# An antibody Fv against an HdeA/HdeB family chaperone

A helical tryptophan, the only one in the sequence, marks the site considered here on an HdeA/HdeB family chaperone from Aestuariivirga sp. The binder is an antibody Fv. All structures and outcomes come from computational prediction and may not reflect real binding.

Target sequence: MTMQRTLAAAAISALAFAMPAAAETVDMATVKCAELETMKEDEVNFMFSWLLGYAGGQASDTTIDLGSMDSVGKSIGEYCAENPDVGLVSAVTYVLSE

Starting Fv: VH: QVQLQESGPGLVKPSETLSLTCTVSGGSINGLLDLWGWIRQPPGKGLEWIGSILNGEITDYNPSLKSRVTISVDTSKNQFSLKMNSMTAADTAVYYCARATLIMTLKNLRLRSQPEQYWGQGTLVTVSS VL: QSALTQPPSVSGAPGQRVAISCTGSSANIGAGYDVHWYQQLPRTAPKLLIYGNSNRASGVPDRFSGSQSGTSASLVITGLQPEDEADYFCQSSYGSARILVFGTGTKVTVL

The two are predicted to dock like this:
């Protein structure tokens, strides 16, 4: 093993430590649509996935349509652009219930 | 078990505003997918959906009533309310509050309405001079 | 908006089969919105009977069944009992899952 491989392993570990999400909680019920522009993509994806899991937990169907996620994400972004004061969770629920 | 109870006046004069409150007990009004709604039934007639509120901020109203209906939530009291302006004799009915829940159809990523499983007992509102 | 159409009344003798139609359109039942059914006894709140087109609510006898096809739904009561005499309402959604529409109601009479 060369010194170069050791430095690469350290750099990978440093990048992993730059992901601070585990150190802080977020109350998604308080997040407004206007904040979507400043949210990290991982935070948006986590909230969306969490809500889908919450909503799907009562369903007996274990399959999920991954092909629709991009269009749903677009619809949420469009709704939020026009409704900046609406809660982000409410916007997701509104779009999914259309 | 969730229970709903309507409260408000049983008699309203023509042109006045009806104000009803639904008190929720045995559960929280803060459910993310819960629709808190109002339904009415004129004596001897069918059910008419008035409207609902989701998360205290997304309201939907029956288009025939929308111009004179407001539904709101008071989370601190675990209550939601109906206001209906410009009451007439045609608005005489039993008014129910009710809870429905949205549930996901994962195959197309769409929420569907579960039925109104929890109904209040209903309160008769008479519009008379 | 578009009320769901039900026959005003149906009747049958004890032990017989009755069916209640619920006719919608391409904008409600035909758009894939579920149909739910409620039973209403005199001077009481409606009680959930069938949900999600065909699922019986807790405590509902298996002589009650629901189905959906195209733009319409049906509630069937087999082995009709005197206590089944009530009003029955279907309910679906229109334009969005949040916007509800009720049927016109059917009185079931047991002869």
């Amino acid at each position: 093993m060369t010194m170069q491989r050791t430095l690469a392993a350290a750099a990978i570990s440093a990048l992993a430590f730059a992901m601070p999400a585990a150190a802080e909680t977020v109350d998604m019920a308080t997040v407004k649509c206007a904040e979507l522009e400043t949210m990290k993509e991982d935070e948006v994806n986590f909230m969306f996935s969490w809500l889908l899991g919450y909503a799907g937990g009562q369903a007996s169907d274990t399959t999920i349509d991954l092909g629709s996620m991009d269009s749903v994400g677009k619809s949420i972004g469009e709704y939020c652009a026009e409704n900046p004061d609406v809660g982000l969770v409410s916007a997701v629920t509104y779009v999914l219930s259309e | 078990q969730v229970q709903l109870q309507e409260s408000g006046p049983g008699l309203v004069k023509p042109s006045e505003t009806l104000s009803l409150t639904c008190t929720v007990s045995g559960g929280s009004i803060n459910g993310l997918l819960d629709l808190w709604g109002w339904i009415r039934q004129p004596p001897g007639k069918g059910l008419e959906w008035i409207g609902s509120i989701l998360n205290g901020e997304i309201t939907d109203y029956n288009p025939s009533l929308k111009s004179r209906v407001t539904i709101s939530v008071d989370t601190s009291k675990n209550q939601f309310s109906l206001k209906m302006n410009s009451m007439t004799a045609a608005d005489t009915a039993v008014y129910y509050c009710a809870r429905a829940t949205l549930i996901m159809t994962l195959k197309n990523l769409r929420l569907r309405s579960q039925p109104e499983q929890y109904w209040g007992q209903g309160t008769l509102v008479t519009v008379s001079s | 908006q578009s009320a769901l159409t039900q026959p005003p009344s149906v009747s049958g003798a004890p032990g017989q089969r009755v069916a209640i139609s619920c006719t919608g359109s391409s904008a409600n039942i035909g758009a894939g919105y579920d149909v739910h059914w409620y039973q209403q006894l005199p001077r009481t709140a409606p009680k959930l009977l069938i949900y999600g087109n065909s699922n019986r609510a807790s405590g509902v006898p298996d002589r009650f069944s629901g189905s959906q096809s195209g733009t319409s739904a049906s509630l069937v009561i087999t082995g009709l009992q005197p206590e089944d005499e009530a009003d029955y309402f279907c309910q679906s959604s229109y334009g969005s899952a949040r916007i509800l529409v009720f049927g016109t109601g059917t009185k079931v009479t047991v002869l």

Numbering is sequential along each chain, not by an antibody scheme. Binder residues are labelled VH or VL, and unlabelled residues belong to the target. Each design is built on, and compared with, the best so far, called the incumbent.

## CDR-H3 and its neighbouring loops

The first design combines VH I103T and L106A in CDR-H3, where the isoleucine rests on Gln58 and the leucine forms a backbone hydrogen bond with Asp65. The pair is predicted to make little difference to binding, and the starting Fv stays the incumbent. The threonine adds Ala59, while the alanine trades Asp65 for Asp61 and Thr63, an apparently even exchange.

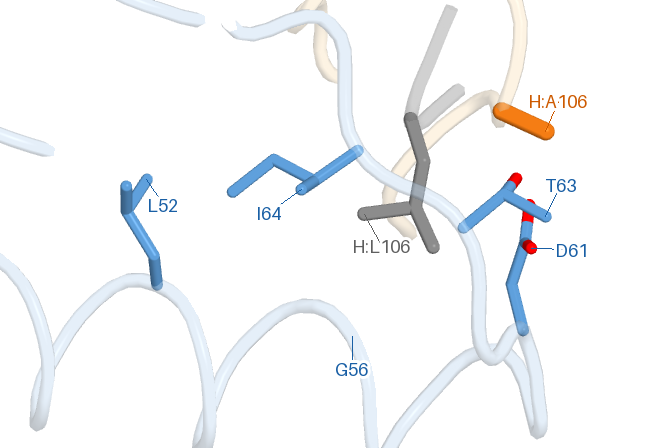
VH L106A beside Asp61 and Thr63, with the old side chain gray, the new one orange and target residues blue. Each close-up shows one of several predicted models, with close polar atoms joined by dashes; the description keeps to bonds found in a majority of the models.

VH L33F replaces a CDR-H1 leucine lying against Tyr54 and Ala55, while VH L106Y replaces the partner of Asp65. Predicted engagement of the target intensifies, and both mutations enter the incumbent. The phenylalanine extends to Val89. The tyrosine keeps the Asp65 bond, meets Leu52, Gly56 and Ile64, and hydrogen-bonds to the Leu52 backbone. Either ring could help by covering more nonpolar surface.

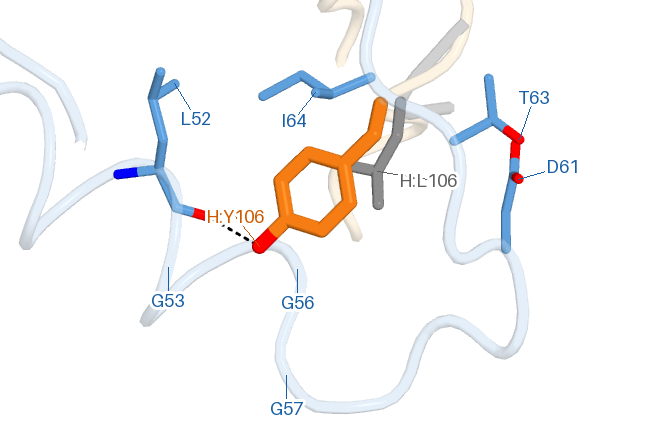
VH L106Y among Leu52, Gly56 and Ile64.

VH Leu32 now lies against Met28, Ala29, Trp50, Tyr54 and Val89, and VH Leu111 against Thr93, Leu96 and Ser97. With VH L32R and L111Y, predicted affinity falls. The tyrosine keeps its predecessor's contacts and adds Ala55, but the arginine retains only Tyr54 and Val89. A charge on this hydrophobic patch is the likelier liability.

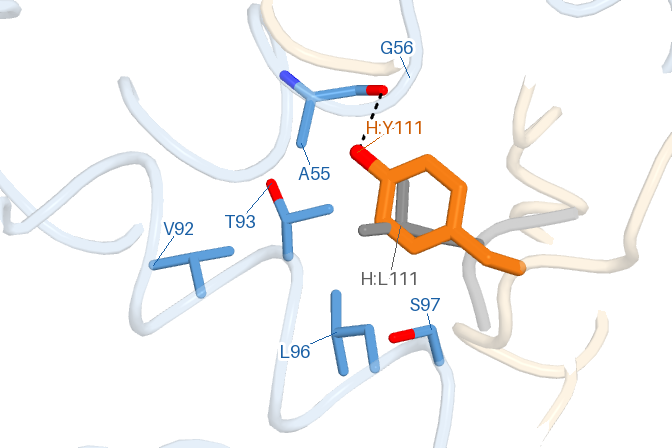
VH L111Y with Ala55, Thr93, Leu96 and Ser97.

VH N55D alters a CDR-H2 residue that grazes Val89 and Ser90, and VH L109F alters a leucine seated on Ile64, Ser68, Met69 and Val72. Together they are expected to impair binding. The aspartate hydrogen-bonds to Ser90 and the phenylalanine adds Leu52 and Asp65, so these gains do not explain the decline, although CDR-H1 loses touch with Ala29 and Val89.

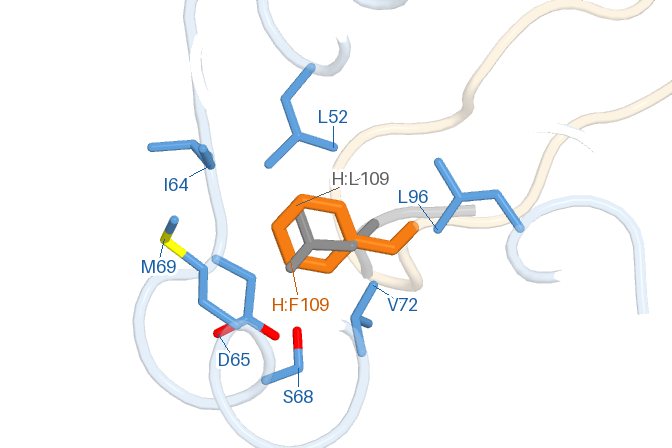
VH L109F near Ile64, Ser68, Met69 and Val72.

## CDR-H1 and the helix carrying Ser90

VH L32S, made alone, replaces the leucine covering the Trp50 patch. Modelled engagement wanes. Serine hydrogen-bonds to Tyr54 but gives up Met28, Ala29, Trp50 and Val89, which suggests that a polar bond cannot repay the lost hydrophobic burial.

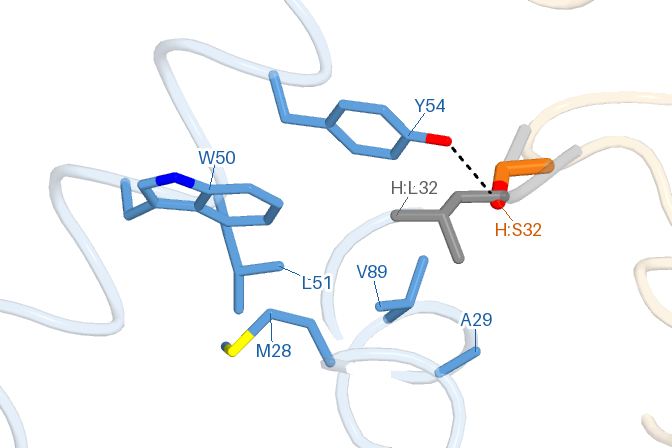
VH L32S facing Met28, Trp50, Tyr54 and Val89.

VH Asn55 sits loosely by Val89 and Ser90, and VL Gly95 in CDR-L3 only brushes Glu98. With VH N55Q and VL G95R, the expected affinity drops. The glutamine hydrogen-bonds to Ser90 and Thr93, while the arginine scarcely reaches Glu98. The cause is unclear, but again extra bonding around Ser90 comes with CDR-H1 losing Ala29 and Val89.

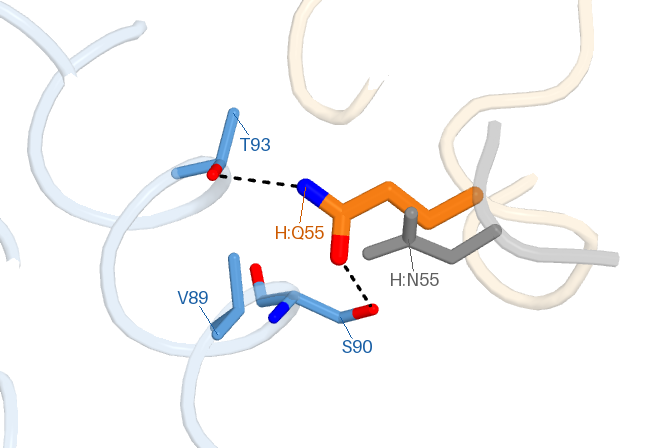
VH N55Q beside Val89, Ser90 and Thr93.

VH L32Y puts a ring on the Trp50 patch, and VL R98P replaces an arginine that leans on Tyr94 and hydrogen-bonds to Ser97. The combination is predicted to weaken binding. The tyrosine misses Met28 and Trp50, and the proline, unable to donate a hydrogen bond, merely touches Ser97. Either loss could be responsible.

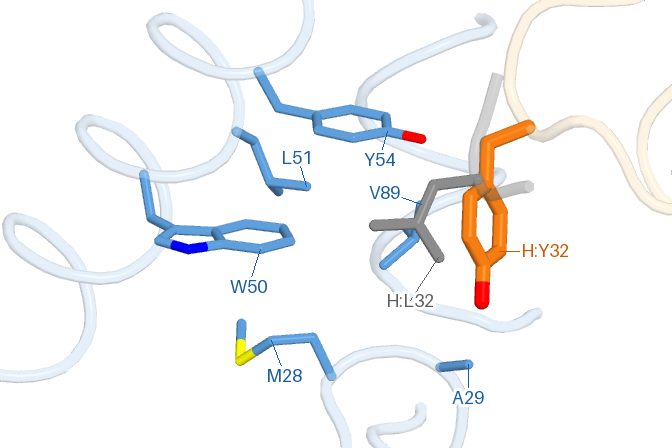
VH L32Y with Ala29, Trp50, Tyr54 and Val89.

## CDR-H3 around Leu52 and Ala55

VH Met104 contacts Leu52 and Ala55 and forms a backbone hydrogen bond with the latter, while VH Arg110 bonds to the backbones of Leu96 and Glu98. Predicted engagement by the VH M104A and R110Y variant declines. The alanine touches only Ala55 and the tyrosine only Leu96, so the pair seems to sacrifice both nonpolar reach and polar anchoring.

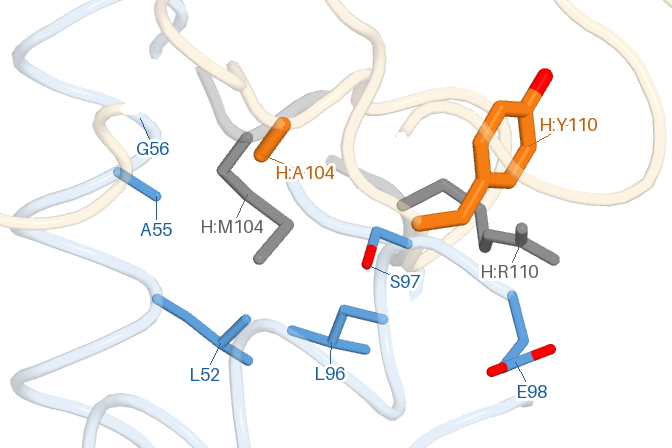
VH M104A and R110Y near Leu52, Ala55, Leu96 and Glu98.

VH Leu102 makes glancing contact with Ala55 and Thr93, and VH Leu109 occupies the Ile64–Val72 surface. With VH L102R and L109F, computed affinity falls. The arginine hardly meets Gln58, the phenylalanine gains Leu52 and Asp65 but loses Ser68, and VH Leu32 leaves Trp50. Both designs containing this phenylalanine fare worse, hinting that it is too bulky, though neither isolates it.

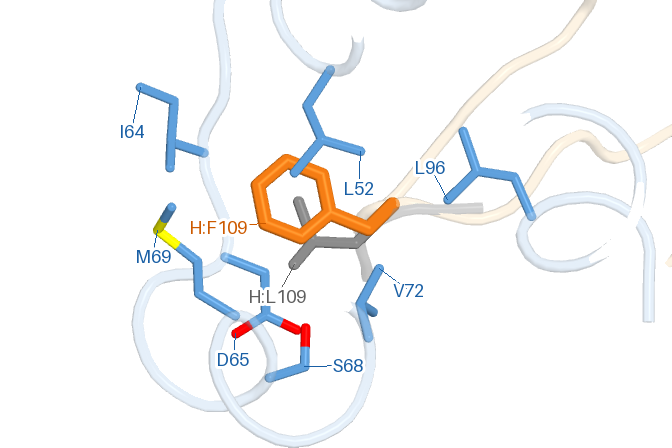
VH L109F among Leu52, Ile64, Met69 and Val72.

VH M104L changes only the methionine against Leu52 and Ala55. It is predicted to improve binding and is carried into the incumbent. Leucine preserves the same contacts, including the backbone bond, and VH Tyr106 picks up Asp61. A branched, less flexible side chain may fill the same space at a lower entropic cost.

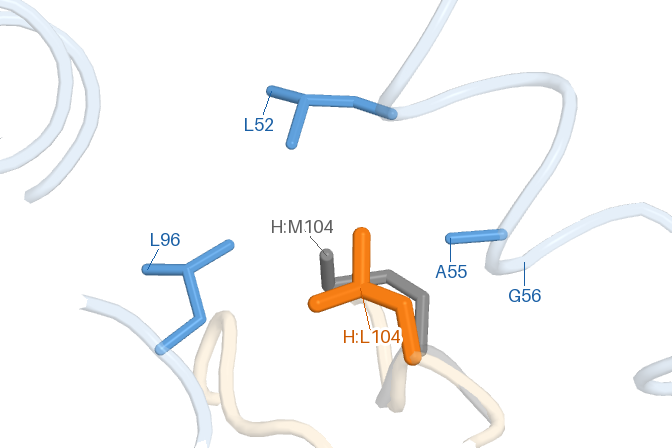
VH M104L against Leu52 and Ala55.

VH L104Y replaces this leucine on Leu52 and Ala55, and VH N108L replaces an asparagine that skims Asp65. Modelled engagement wanes sharply. The tyrosine touches Ala55 and Gly56 but forfeits Leu52 and the backbone bond, while the new leucine finds no stable partner. Tyrosine may be too large here, as alanine may be too small.

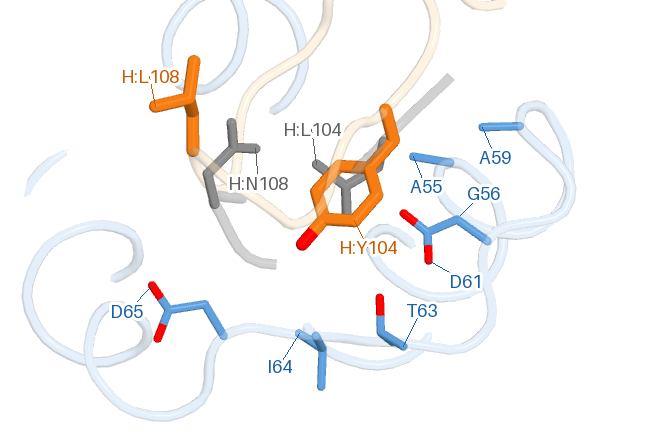
VH L104Y and N108L near Ala55, Gly56 and Asp65.

## The Trp50 patch and the C-terminal residues

VH Leu32 covers the Trp50 patch, and VH Phe33 now spans Tyr54, Ala55, Val89 and Val92. With VH L32F and F33E, predicted affinity decreases. The new phenylalanine misses Met28 and Trp50, and the glutamate keeps only Ala55, bonding to its backbone. Both changes uncover hydrophobic surface, a plausible cause.

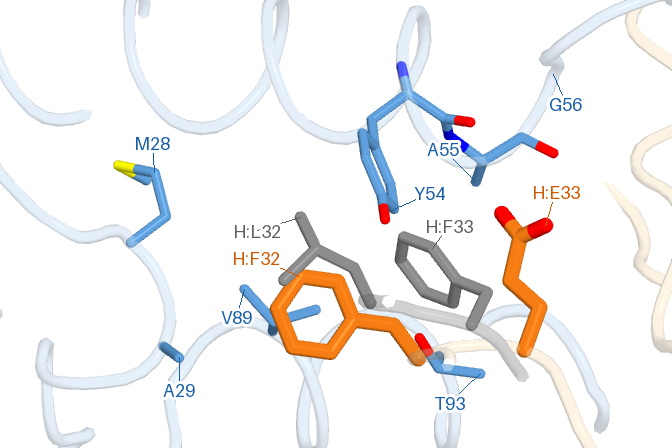
VH L32F and F33E with Ala29, Tyr54, Ala55 and Val89.

VH L32I alters the leucine on the Trp50 patch, and VH L111R alters the one that lies on Thr93, Leu96 and Ser97 with a backbone bond to Leu96. The pair is expected to impair binding severely. The Fv shifts on the target, with isoleucine retaining only Tyr54 and Val89 and arginine just grazing Glu98. Losing hydrophobic support in separate loops may explain the movement.

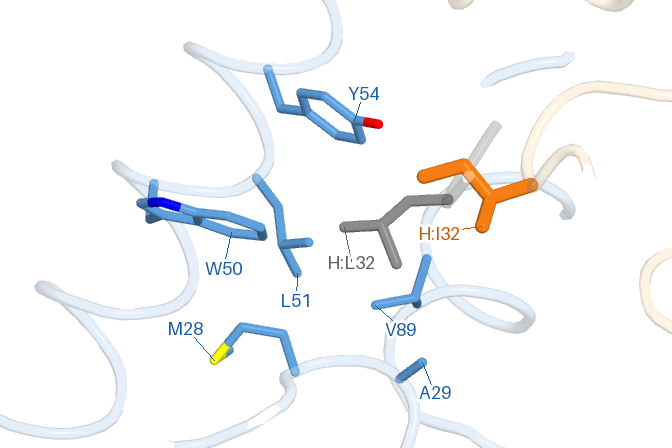
VH L32I beside Trp50, Tyr54 and Val89.

VH L32M and L109P replace the leucines on the Trp50 patch and the Ile64–Val72 surface, respectively. Engagement is predicted to fall steeply. Methionine keeps Trp50, Tyr54 and Val89 but not Met28 or Ala29. Proline touches only Asp65 and Ser68, abandoning Ile64, Met69 and Val72, and since it also constrains the loop it is the stronger suspect.

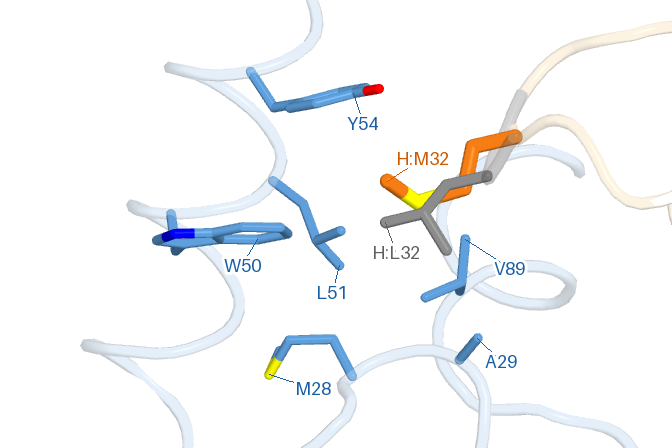
VH L32M with Trp50, Tyr54 and Val89.

VH Arg110 hydrogen-bonds to the Glu98 backbone, and VL Ala97 rests on Ser97, backbone bonded to backbone. With VH R110M and VL A97H, expected affinity drops greatly. Histidine preserves the Ser97 contacts, whereas methionine makes no bond and only brushes Leu96 and Glu98. The acidic chain end may favor a positive partner, consistent with the earlier R110Y design, although crowding by histidine remains possible.

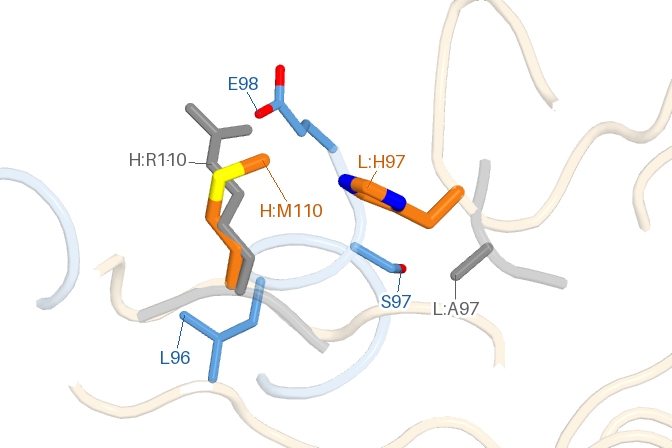
VL A97H and VH R110M by Leu96, Ser97 and Glu98.

## CDR-H2 and the adjoining VH loops

VH L54E changes a leucine touching Thr93. VH Y106K changes the tyrosine that contacts Leu52, Gly56, Asp61 and Ile64 and bonds to the backbones of Leu52, Gly53 and Asp65. Together they are predicted to improve binding, and both join the incumbent. The glutamate adds a hydrogen bond to Thr93, and VH Phe33 gains Leu51. The lysine keeps only Asp61, whose opposite charge may offer some compensation. The contributions cannot be separated, but the tyrosine's broad contact appears dispensable.

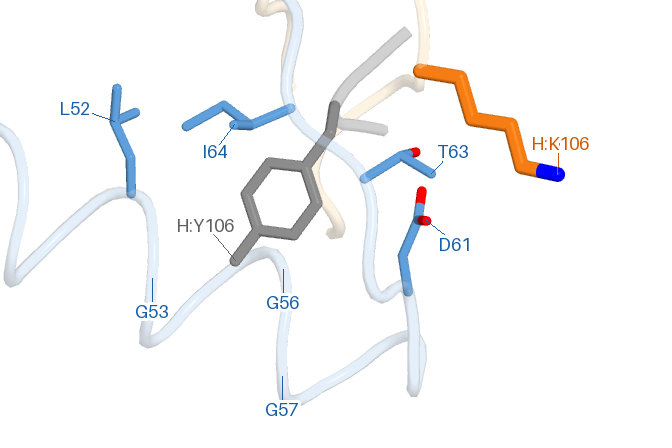
VH Y106K near Leu52, Asp61 and Ile64.

VH F33S, made alone, removes the ring spanning Leu51, Tyr54, Ala55, Val89 and Val92. Modelled engagement wanes markedly. Serine makes only faint contact with Tyr54 and Thr93, and CDR-H2 loses packing against Thr93 and Tyr94. The ring probably both bridges the helices and steadies the neighbouring loop.

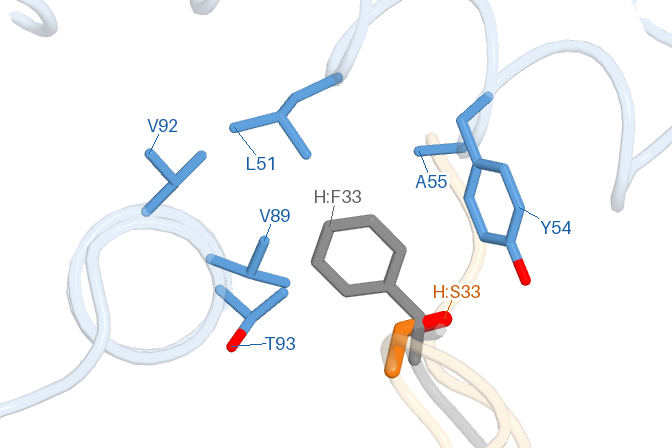
VH F33S facing Leu51, Tyr54, Val89 and Val92.

VH Glu57 hydrogen-bonds to Ser90 and the Gly87 backbone, and VL Ser96 to Ser97. With VH E57Q and VL S96I, predicted affinity falls substantially. Glutamine retains the glutamate's bonds, while isoleucine exchanges the Ser97 bond for contact with Glu98, which VH Arg112 and VL Tyr33 release. Disturbance of the chain end or loss of the negative charge could matter, but the contacts do not settle which.

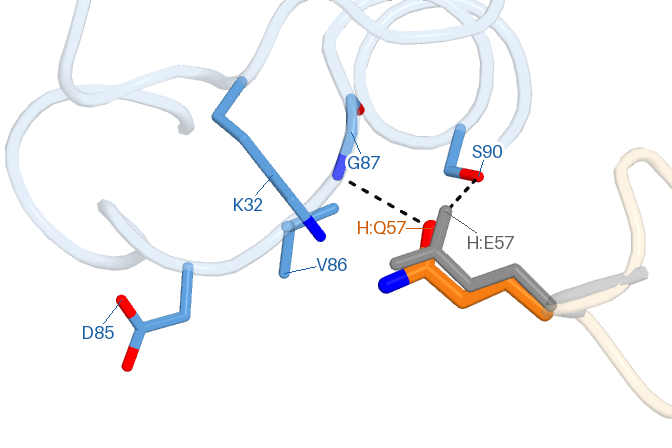
VH E57Q with Lys32, Gly87 and Ser90.

## The resulting interface

The best design carries VH L33F, L54E, M104L and L106K, with VL unchanged. It is predicted to bind far better than the starting Fv, and its interface is modelled with confidence.

Final Fv: VH: QVQLQESGPGLVKPSETLSLTCTVSGGSINGLFDLWGWIRQPPGKGLEWIGSIENGEITDYNPSLKSRVTISVDTSKNQFSLKMNSMTAADTAVYYCARATLILTKKNLRLRSQPEQYWGQGTLVTVSS VL: QSALTQPPSVSGAPGQRVAISCTGSSANIGAGYDVHWYQQLPRTAPKLLIYGNSNRASGVPDRFSGSQSGTSASLVITGLQPEDEADYFCQSSYGSARILVFGTGTKVTVL

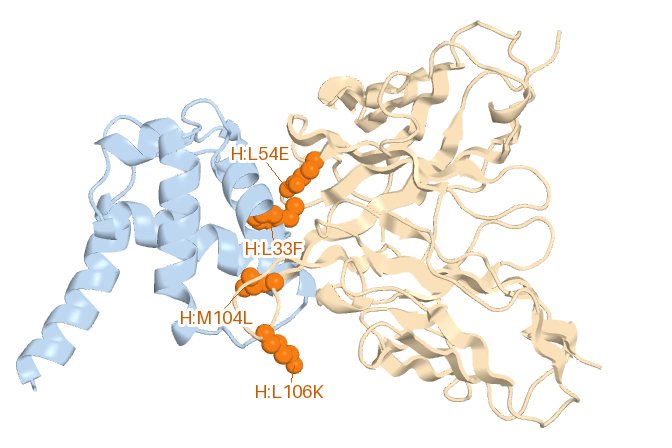
The final complex, with the target pale blue, the binder pale orange and side chains that differ from the start as orange spheres.

## What the target asks of a binder

The predictions favor closely fitted hydrophobic side chains at the centre of the site. Single mutations give the clearest evidence: leucine over serine at VH 32 on Trp50 and Tyr54, phenylalanine over serine at VH 33 between Leu51 and Val92, and leucine over methionine at VH 104 on Leu52 and Ala55. Paired mutations also support keeping leucine at VH 109, on Ile64, Met69 and Val72, and at VH 111, on Leu96.

Around this core, the models favor polar partners, on less direct evidence: glutamates at VH 54 and 57 for Thr93 and Ser90, arginine at VH 110 near the C-terminus, and VL Ser96, Ala97 and Arg98 around Ser97. VH 106 is comparatively permissive, with lysine beside Asp61 in the best design.

The predictions argue against small polar or charged residues on the hydrophobic patches, rings at VH 32, 104 and 109, and proline at VH 109 or VL 98. Extra contacts alone are a poor guide, since several designs gain them and still lose predicted affinity.